Design review: a minibinder against the ester cyclase from Halobacteria

Target, ester cyclase (possibly one domain of the full protein): MASASAPTPTGNERIARRSPEEVASEGNVGLIDEICAEDVLDHSPLGEVRGRDELKAQISGLKESFSDFSATVEDAITEGDTVAMRVTLRGTHDGAFMGIEPTGKPIEVGNMVFTRIEDGVIAERWVQPDMLGMLTQLGAVEPPTA
Starting binder, the first parent: SFVREFLEESIDEYRELLAYGDVSSPEDREFYEAVREKVRQEIAMLEDFLRRTGGGSAVLREAAAELRAIYDELDALL

A model of the two together, with the target as the first chain:
Amino acid sequence: MASASAPTPTGNERIARRSPEEVASEGNVGLIDEICAEDVLDHSPLGEVRGRDELKAQISGLKESFSDFSATVEDAITEGDTVAMRVTLRGTHDGAFMGIEPTGKPIEVGNMVFTRIEDGVIAERWVQPDMLGMLTQLGAVEPPTA
Amino acid sequence: SFVREFLEESIDEYRELLAYGDVSSPEDREFYEAVREKVRQEIAMLEDFLRRTGGGSAVLREAAAELRAIYDELDALL
Repeated sequence: MASASAPTPTGNERIARRSPEEVASEGNVGLIDEICAEDVLDHSPLGEVRGRDELKAQISGLKESFSDFSATVEDAITEGDTVAMRVTLRGTHDGAFMGIEPTGKPIEVGNMVFTRIEDGVIAERWVQPDMLGMLTQLGAVEPPTA
Repeated sequence: SFVREFLEESIDEYRELLAYGDVSSPEDREFYEAVREKVRQEIAMLEDFLRRTGGGSAVLREAAAELRAIYDELDALL
């Protein structure tokens, strides 16, 4: 199955990076109409969404929960049409999140993002943010005492 | 400096938690249960990705195997 020895990682990687860098970080949610398939599918612990409008709503909700929300791509691996990214999420907890009232506390956690590119647009994403780490930073979870 | 490095850091953190491994209090047990669920979700994501891409990334396959070992240790602890 690994028959292609020289994929075009710059092209697919560049497309995949636009979601965290331009949509999430810069707040350009309308860009989803340009960079995502009409039937884009997003898998996350916060729920699965299908279609551009639902994805826009999910990302807008995160930006309402966290001010200065940003997603920095630290590294990426491309495997054919799919890009795995190591992302750092940052923000300030200024809105309700998962039933937790605003704490004013900052977050800085890892997020594993896999993105499938089809016909030059994002067709499918898998995201796995460090939710436990985030909840710990917000004070909603207390880690064991050493 | 790529996905491999990130996954190795997470795996190291899980191993440190397992080395501490004291679940005698209800609060600590709940935390370790949350860690187990987090690891389960990461495994599911990696395995789904590998299945869809034909298993091409040796880095991600190795990470999935290490996370499964960590999951088994968490399961035994709890």

Every structure and every outcome below is a prediction model's reading of the interface, not a laboratory measurement.

1. The first design combined Tyr20→Ile + Asp48→Ser. Binder Tyr20, on helix 1, lay against target Pro144, Thr145 and Ala146, and its side chain hydrogen-bonded to the backbone of Thr145. Asp48, on helix 2, hydrogen-bonded to target Trp126. The pair was predicted to be advantageous, and this design became the parent. Ile20 kept its contact with Thr145 and Ala146 but gave up the hydrogen bond, while Ser48 still bonded to Trp126. One plausible reason is that serine supplied the same polar contact without a negative charge, though the two changes cannot be separated.

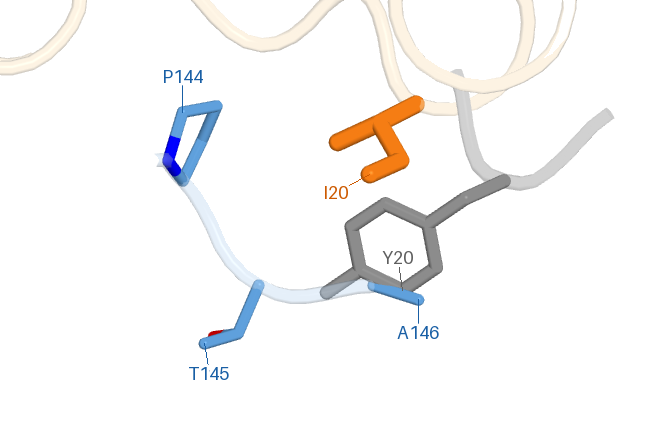
Tyr20→Ile beside target Pro144, Thr145 and Ala146, with the old side chain in gray, the new one in orange and the target's residues in blue. The close-ups each come from a single predicted structure, whose polar contacts are dashed; some don't hold up in repeat predictions, and the text doesn't count them.

2. Glu42→Asn + Arg52→Glu came next, both on helix 2. Glu42 rested on target Gln128. Arg52 formed a salt bridge with target Glu124 and lay against Trp126 and Arg116, the latter a like charge. This design was predicted to bind more weakly than the parent, which was kept. Asn42 made only marginal contact with Met112 and Gln128, and Glu52 now sat near Glu124. Swapping an attractive charge pair for a repulsive one probably contributed, although Asn42 may have mattered too.

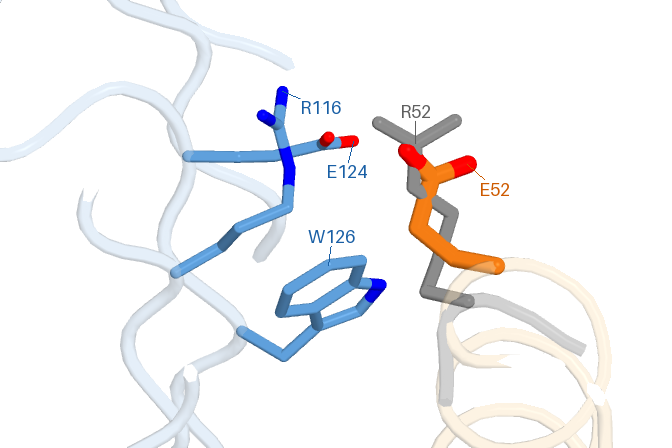
Arg52→Glu near target Arg116, Glu124 and Trp126.

3. Lys38→His + Ser48→Asp changed two more positions on helix 2. Lys38 had a salt bridge with target Asp130, and Ser48 its hydrogen bond to Trp126. The combination was predicted to be damaging, so the parent stayed in place. His38 turned to Gln128, touching it and hydrogen-bonding to it, while Asp48 kept the bond to Trp126. The loss of the salt bridge may have played a part, but the return of a negative charge at position 48 is an equally open explanation.

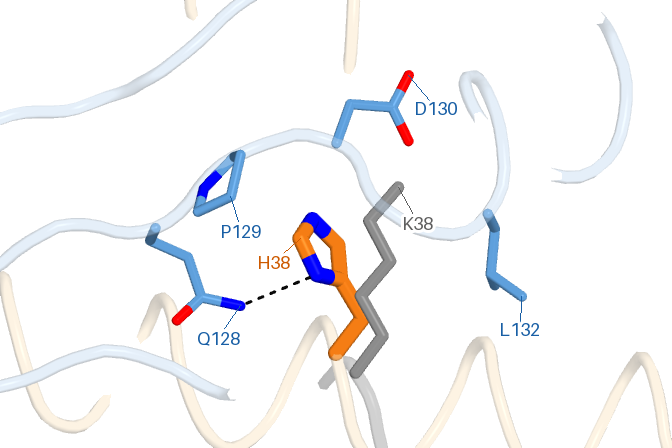
Lys38→His with target Gln128, Pro129, Asp130 and Leu132.

4. In Phe6→Tyr + Tyr32→Pro, the first residue sat on helix 1 against target Arg86 and Met112, and the second on helix 2 against Pro144. Predicted binding was weaker, and the parent was retained. Tyr6 held its neighbors and added Gly110, whereas Pro32 had no lasting contact with the target. Proline generally fits poorly inside a helix, which may have hurt here, but the result cannot be pinned on either substitution.

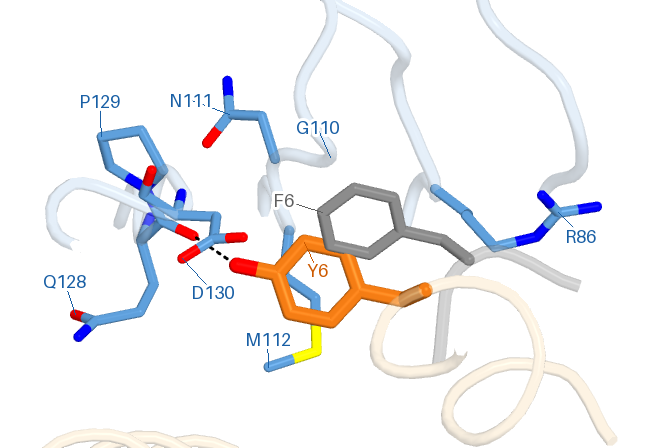
Phe6→Tyr near target Arg86, Gly110 and Met112, with the old binder laid onto the new pose.

5. Phe31→Val was made alone. Phe31, on helix 2, filled a largely nonpolar patch of target Leu132, Val141, Glu142, Pro143 and Pro144. The substitution was predicted to be severely damaging, and the parent was unchanged. Val31 reached only Leu132 and Pro144. The likely cause is size: valine is much smaller than phenylalanine and covers less nonpolar surface.

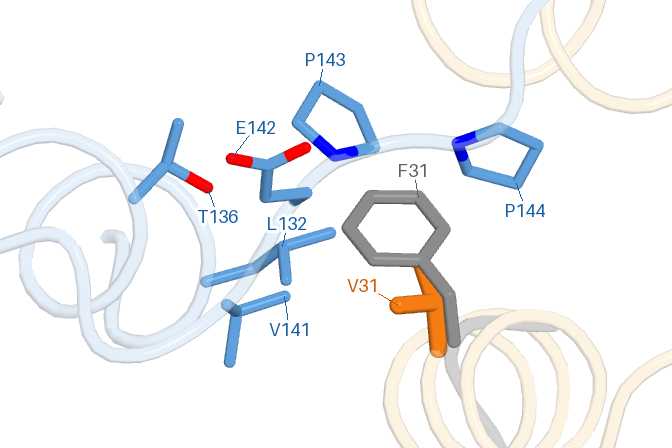
Phe31→Val among target Leu132, Val141, Glu142, Pro143 and Pro144.

6. Ile20→Tyr + Phe31→Met restored the starting residue at position 20 and tried another nonpolar side chain at 31. Ile20 touched target Thr145 and Ala146; Phe31 occupied the same five-residue patch as before. Predicted binding fell sharply, and the parent was kept. Tyr20 regained Pro144 and the hydrogen bond to the backbone of Thr145, but Met31 held only Leu132 and Pro144. Methionine has no aromatic ring to spread over the patch, a probable factor, with an unknown share due to Tyr20.

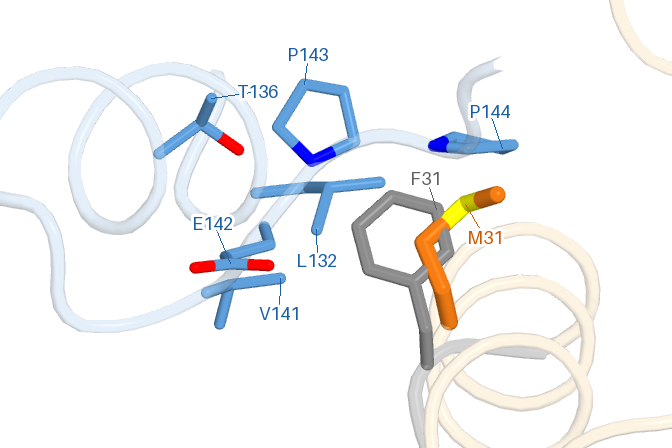
Phe31→Met facing target Leu132, Val141, Glu142, Pro143 and Pro144.

7. Gln41→Ile + Thr53→Asn followed, both on helix 2. Gln41 only grazed target Pro45 and Gln128, and Thr53 leaned on Thr82. The design was predicted to bind more weakly, leaving the parent as it was. Ile41 settled on Gln128, and Asn53 moved from Thr82 to Glu79. These modest shifts do not explain the loss.

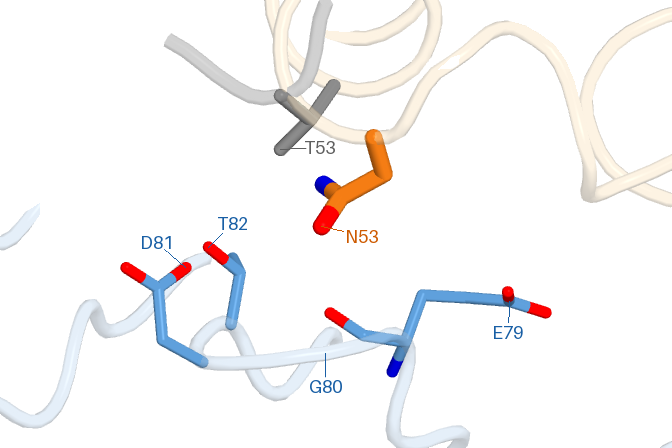
Thr53→Asn near target Glu79 and Thr82.

8. Lys38→Asp was a single substitution at the residue forming the salt bridge with target Asp130. It was predicted to be highly advantageous, and the design became the new parent. On its face this is surprising: Asp38 sat near Asp130, a like charge, while resting against Leu132. Elsewhere, binder Phe2 gained Ala76 and Met112, but Phe6 lost Arg86 and Leu7 lost Met112. The contacts do not account for so large a gain.

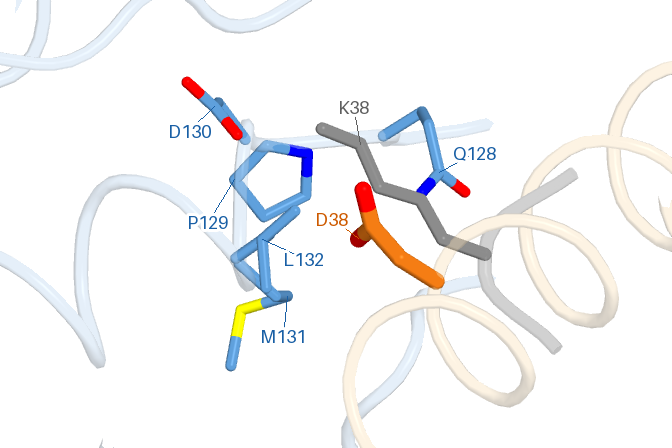
Lys38→Asp beside target Asp130 and Leu132.

9. Gln41→Asp + Phe49→Leu altered two helix 2 positions. Gln41 touched target Pro45, and Phe49 lay against Thr82, Phe114 and Trp126. The pair was predicted to be tolerated, with no real change in binding, so the parent was not replaced. Asp41 stayed on Pro45, and Leu49 kept Phe114 and Trp126 while losing Thr82. Leucine is also nonpolar, which may be why the smaller side chain sufficed.

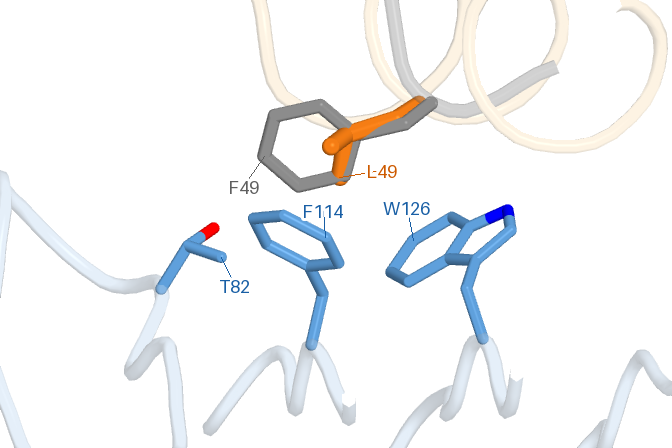
Phe49→Leu with target Thr82, Phe114 and Trp126.

10. Phe6→Trp + Val35→Ala enlarged one side chain and trimmed another. Phe6, on helix 1, touched target Met112; Val35, on helix 2, touched Leu132. This design was predicted to bind more tightly and took over as the parent. Trp6 kept Met112 and added Gln128, while Ala35 scarcely met Leu132. The larger aromatic surface of tryptophan is a reasonable explanation, though the effect of Ala35 was not isolated.

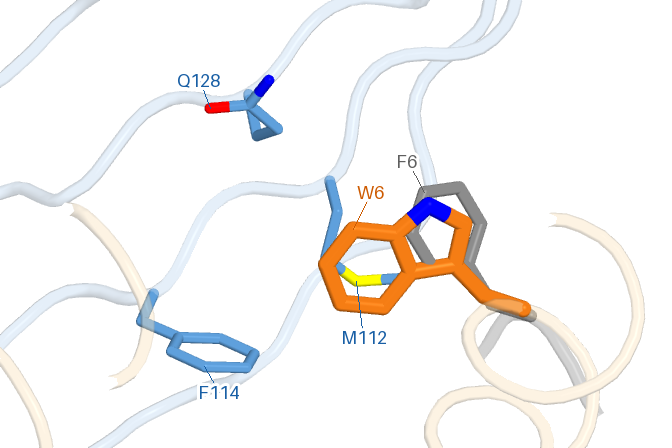
Phe6→Trp near target Met112 and Gln128.

11. Ser48→His was tested by itself, at the helix 2 residue hydrogen-bonded to target Trp126. It was predicted to be strongly damaging, and the parent stood. His48 lay against Trp126 without the hydrogen bond, and binder Arg52 exchanged its salt bridge with Glu124 for one with Asp81. Histidine is considerably bulkier than serine, so crowding may have disturbed this corner.

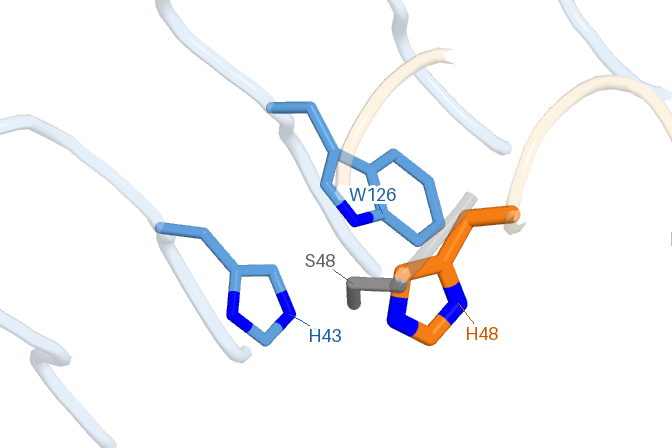
Ser48→His beside target Trp126, with His43 also drawn.

12. Glu42→Val + Met45→Phe introduced two nonpolar residues on helix 2. Glu42 rested on target Gln128; Met45 covered Phe114, Trp126 and Gln128. The pair was predicted to be advantageous and was carried forward as the parent. Val42 stayed on Gln128, and Phe45 added Met112 and Val127 to its earlier neighbors. An aromatic ring among these mostly nonpolar residues probably helped, but removing the charge at position 42 may have contributed as well.

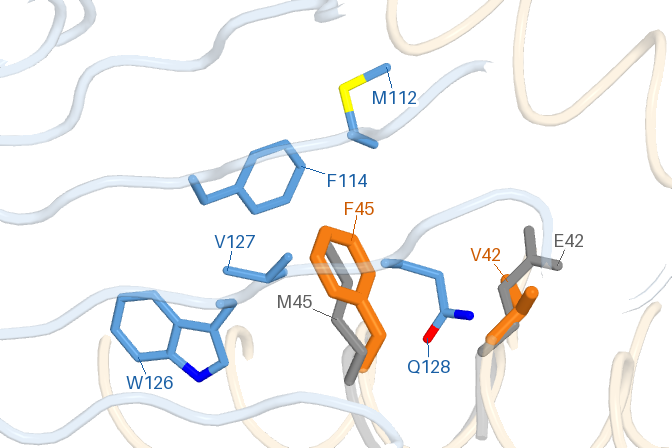
Met45→Phe and Glu42→Val with target Met112, Phe114, Trp126, Val127 and Gln128.

13. Asp28→Ile + Ser48→Trp again changed helix 2. Asp28 barely reached target Pro144, and Ser48 held its hydrogen bond to Trp126. Predicted binding was far weaker, and the parent remained. Ile28 sat more firmly on Pro144, and Trp48 contacted Arg116, Glu124 and Trp126, with a hydrogen bond to Glu124. Yet binder Asp38 lost its contacts with Leu132. Tryptophan's bulk may have shifted the helix, though Ile28 was not tested separately.

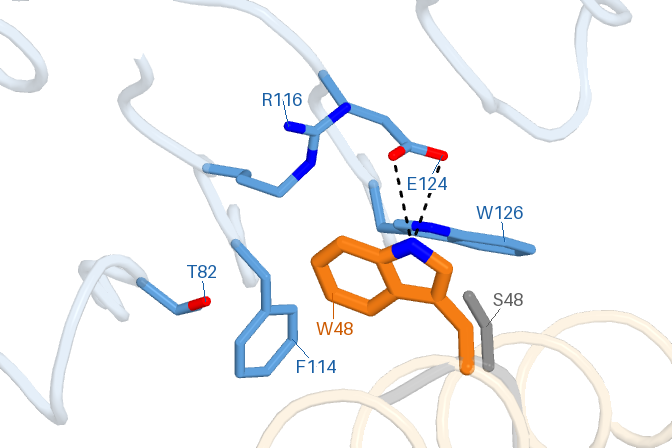
Ser48→Trp near target Arg116, Glu124 and Trp126, with the old binder laid onto the new pose.

14. Val3→Asn + Phe31→Val joined a helix 1 change to one on helix 2. Val3 touched target Phe114, and Phe31 covered Leu132, Val141, Glu142, Pro143 and Pro144. The design was predicted to be badly damaged, and the parent was kept. Asn3 merely brushed Ile77, while Val31 lost Leu132 and Pro144. Reduced nonpolar coverage at both sites is the likely reason.

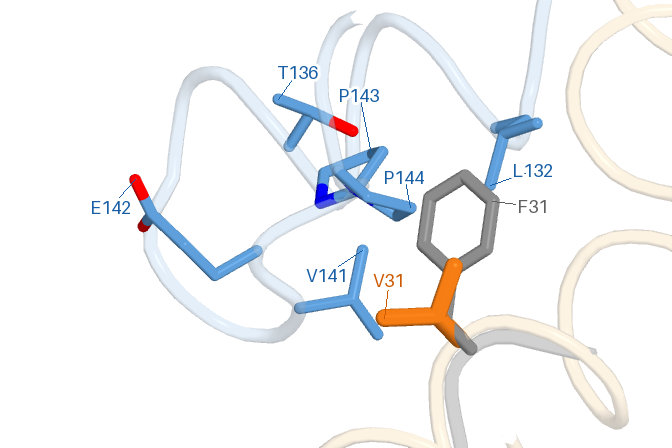
Phe31→Val facing target Leu132, Val141, Glu142, Pro143 and Pro144.

15. Glu27→Asn + Phe31→Lys placed a charged side chain in the same patch. Glu27 hardly met target Glu142, and Phe31 had its usual five neighbors. Weaker binding was predicted, and the parent was not displaced. Asn27 was no closer to Glu142, and Lys31 kept only Glu142 and Pro143. Binder Ile20 and Tyr32 also lost Pro144. Lysine probably replaces an aromatic ring poorly on a largely nonpolar surface.

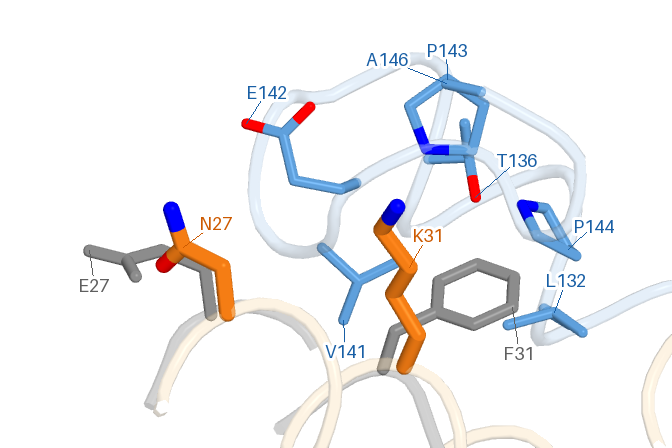
Phe31→Lys and Glu27→Asn near target Leu132, Val141, Glu142, Pro143 and Pro144.

16. Asp38→Gly + Phe45→Tyr removed one side chain and added a hydroxyl to another. Asp38 touched target Leu132, hydrogen-bonded to its backbone and sat near Asp130. Phe45 lay across Met112, Phe114, Trp126, Val127 and Gln128. The pair was predicted to be tolerated, essentially matching the parent, which was retained. Gly38 made no lasting contact; Tyr45 kept all five neighbors and hydrogen-bonded to the backbone of Met112. Retaining the aromatic ring may explain why little changed.

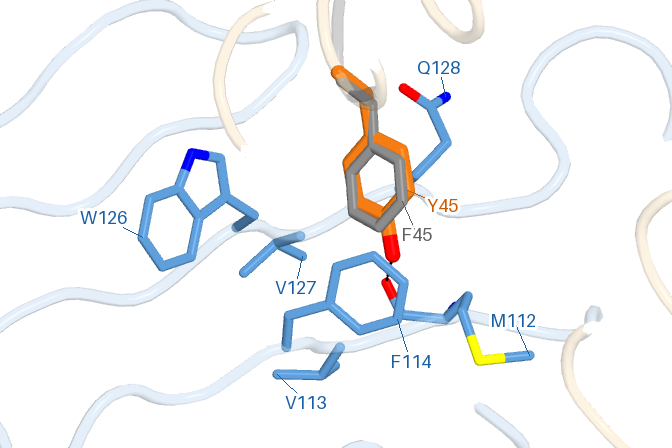
Phe45→Tyr among target Met112, Phe114, Trp126, Val127 and Gln128.

17. Trp6→Leu + Phe45→Met replaced two aromatic residues. Trp6 touched target Met112 and Gln128, and Phe45 had the five neighbors just described. The design was predicted to bind more weakly, so the parent held. Leu6 met Arg86 and Met112 but lost Gln128, and Met45 lost Val127. Less aromatic surface is the probable reason, with the two shares unresolved.

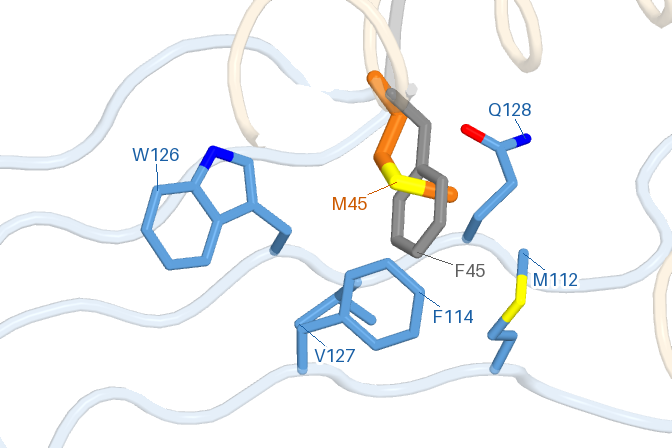
Phe45→Met near target Met112, Phe114, Trp126, Val127 and Gln128.

The best design overall was the one from paragraph 12, predicted to bind far more tightly than the starting binder.

Final binder: SFVREWLEESIDEYRELLAIGDVSSPEDREFYEAAREDVRQVIAFLESFLRRTGGGSAVLREAAAELRAIYDELDALL

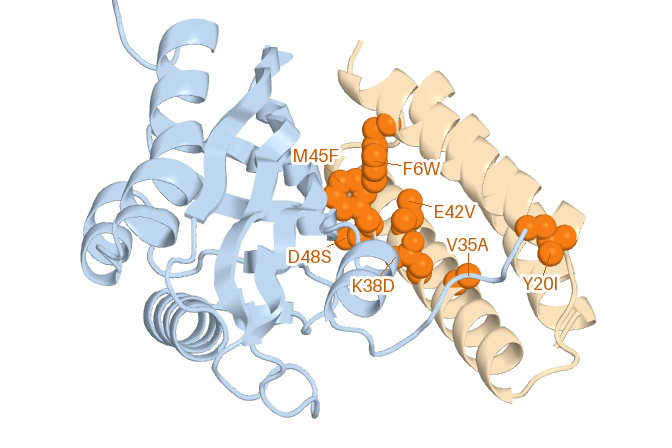
The whole final complex, with the target in pale blue, the binder in pale orange and the side chains that differ from the start as orange spheres.

What this target wants from a binder, as far as the predictions go, is a broad aromatic and nonpolar face with small or charged residues at particular points. The clearest case is position 31, where phenylalanine is favored against Leu132, Val141, Glu142, Pro143 and Pro144; valine, methionine and lysine all fared worse, and valine did so even alone. Position 48 favors small, polar serine beside Trp126. Histidine alone was strongly disfavored, and tryptophan and aspartate also appeared in weaker designs.

Position 45 appears to suit phenylalanine or tyrosine against Met112, Phe114 and Trp126, and position 6 seems to suit tryptophan near Met112 and Gln128, but these substitutions always came with others. Position 49 should stay nonpolar, with leucine apparently acceptable. At position 52, arginine is worth keeping for its salt bridge with Glu124, since glutamate appeared only in a weaker design. At position 38, aspartate is strongly favored over lysine for reasons the contacts do not reveal, and glycine may also serve. The predictions advise against shrinking or charging position 31, adding bulk at position 48, and, more tentatively, placing proline at position 32.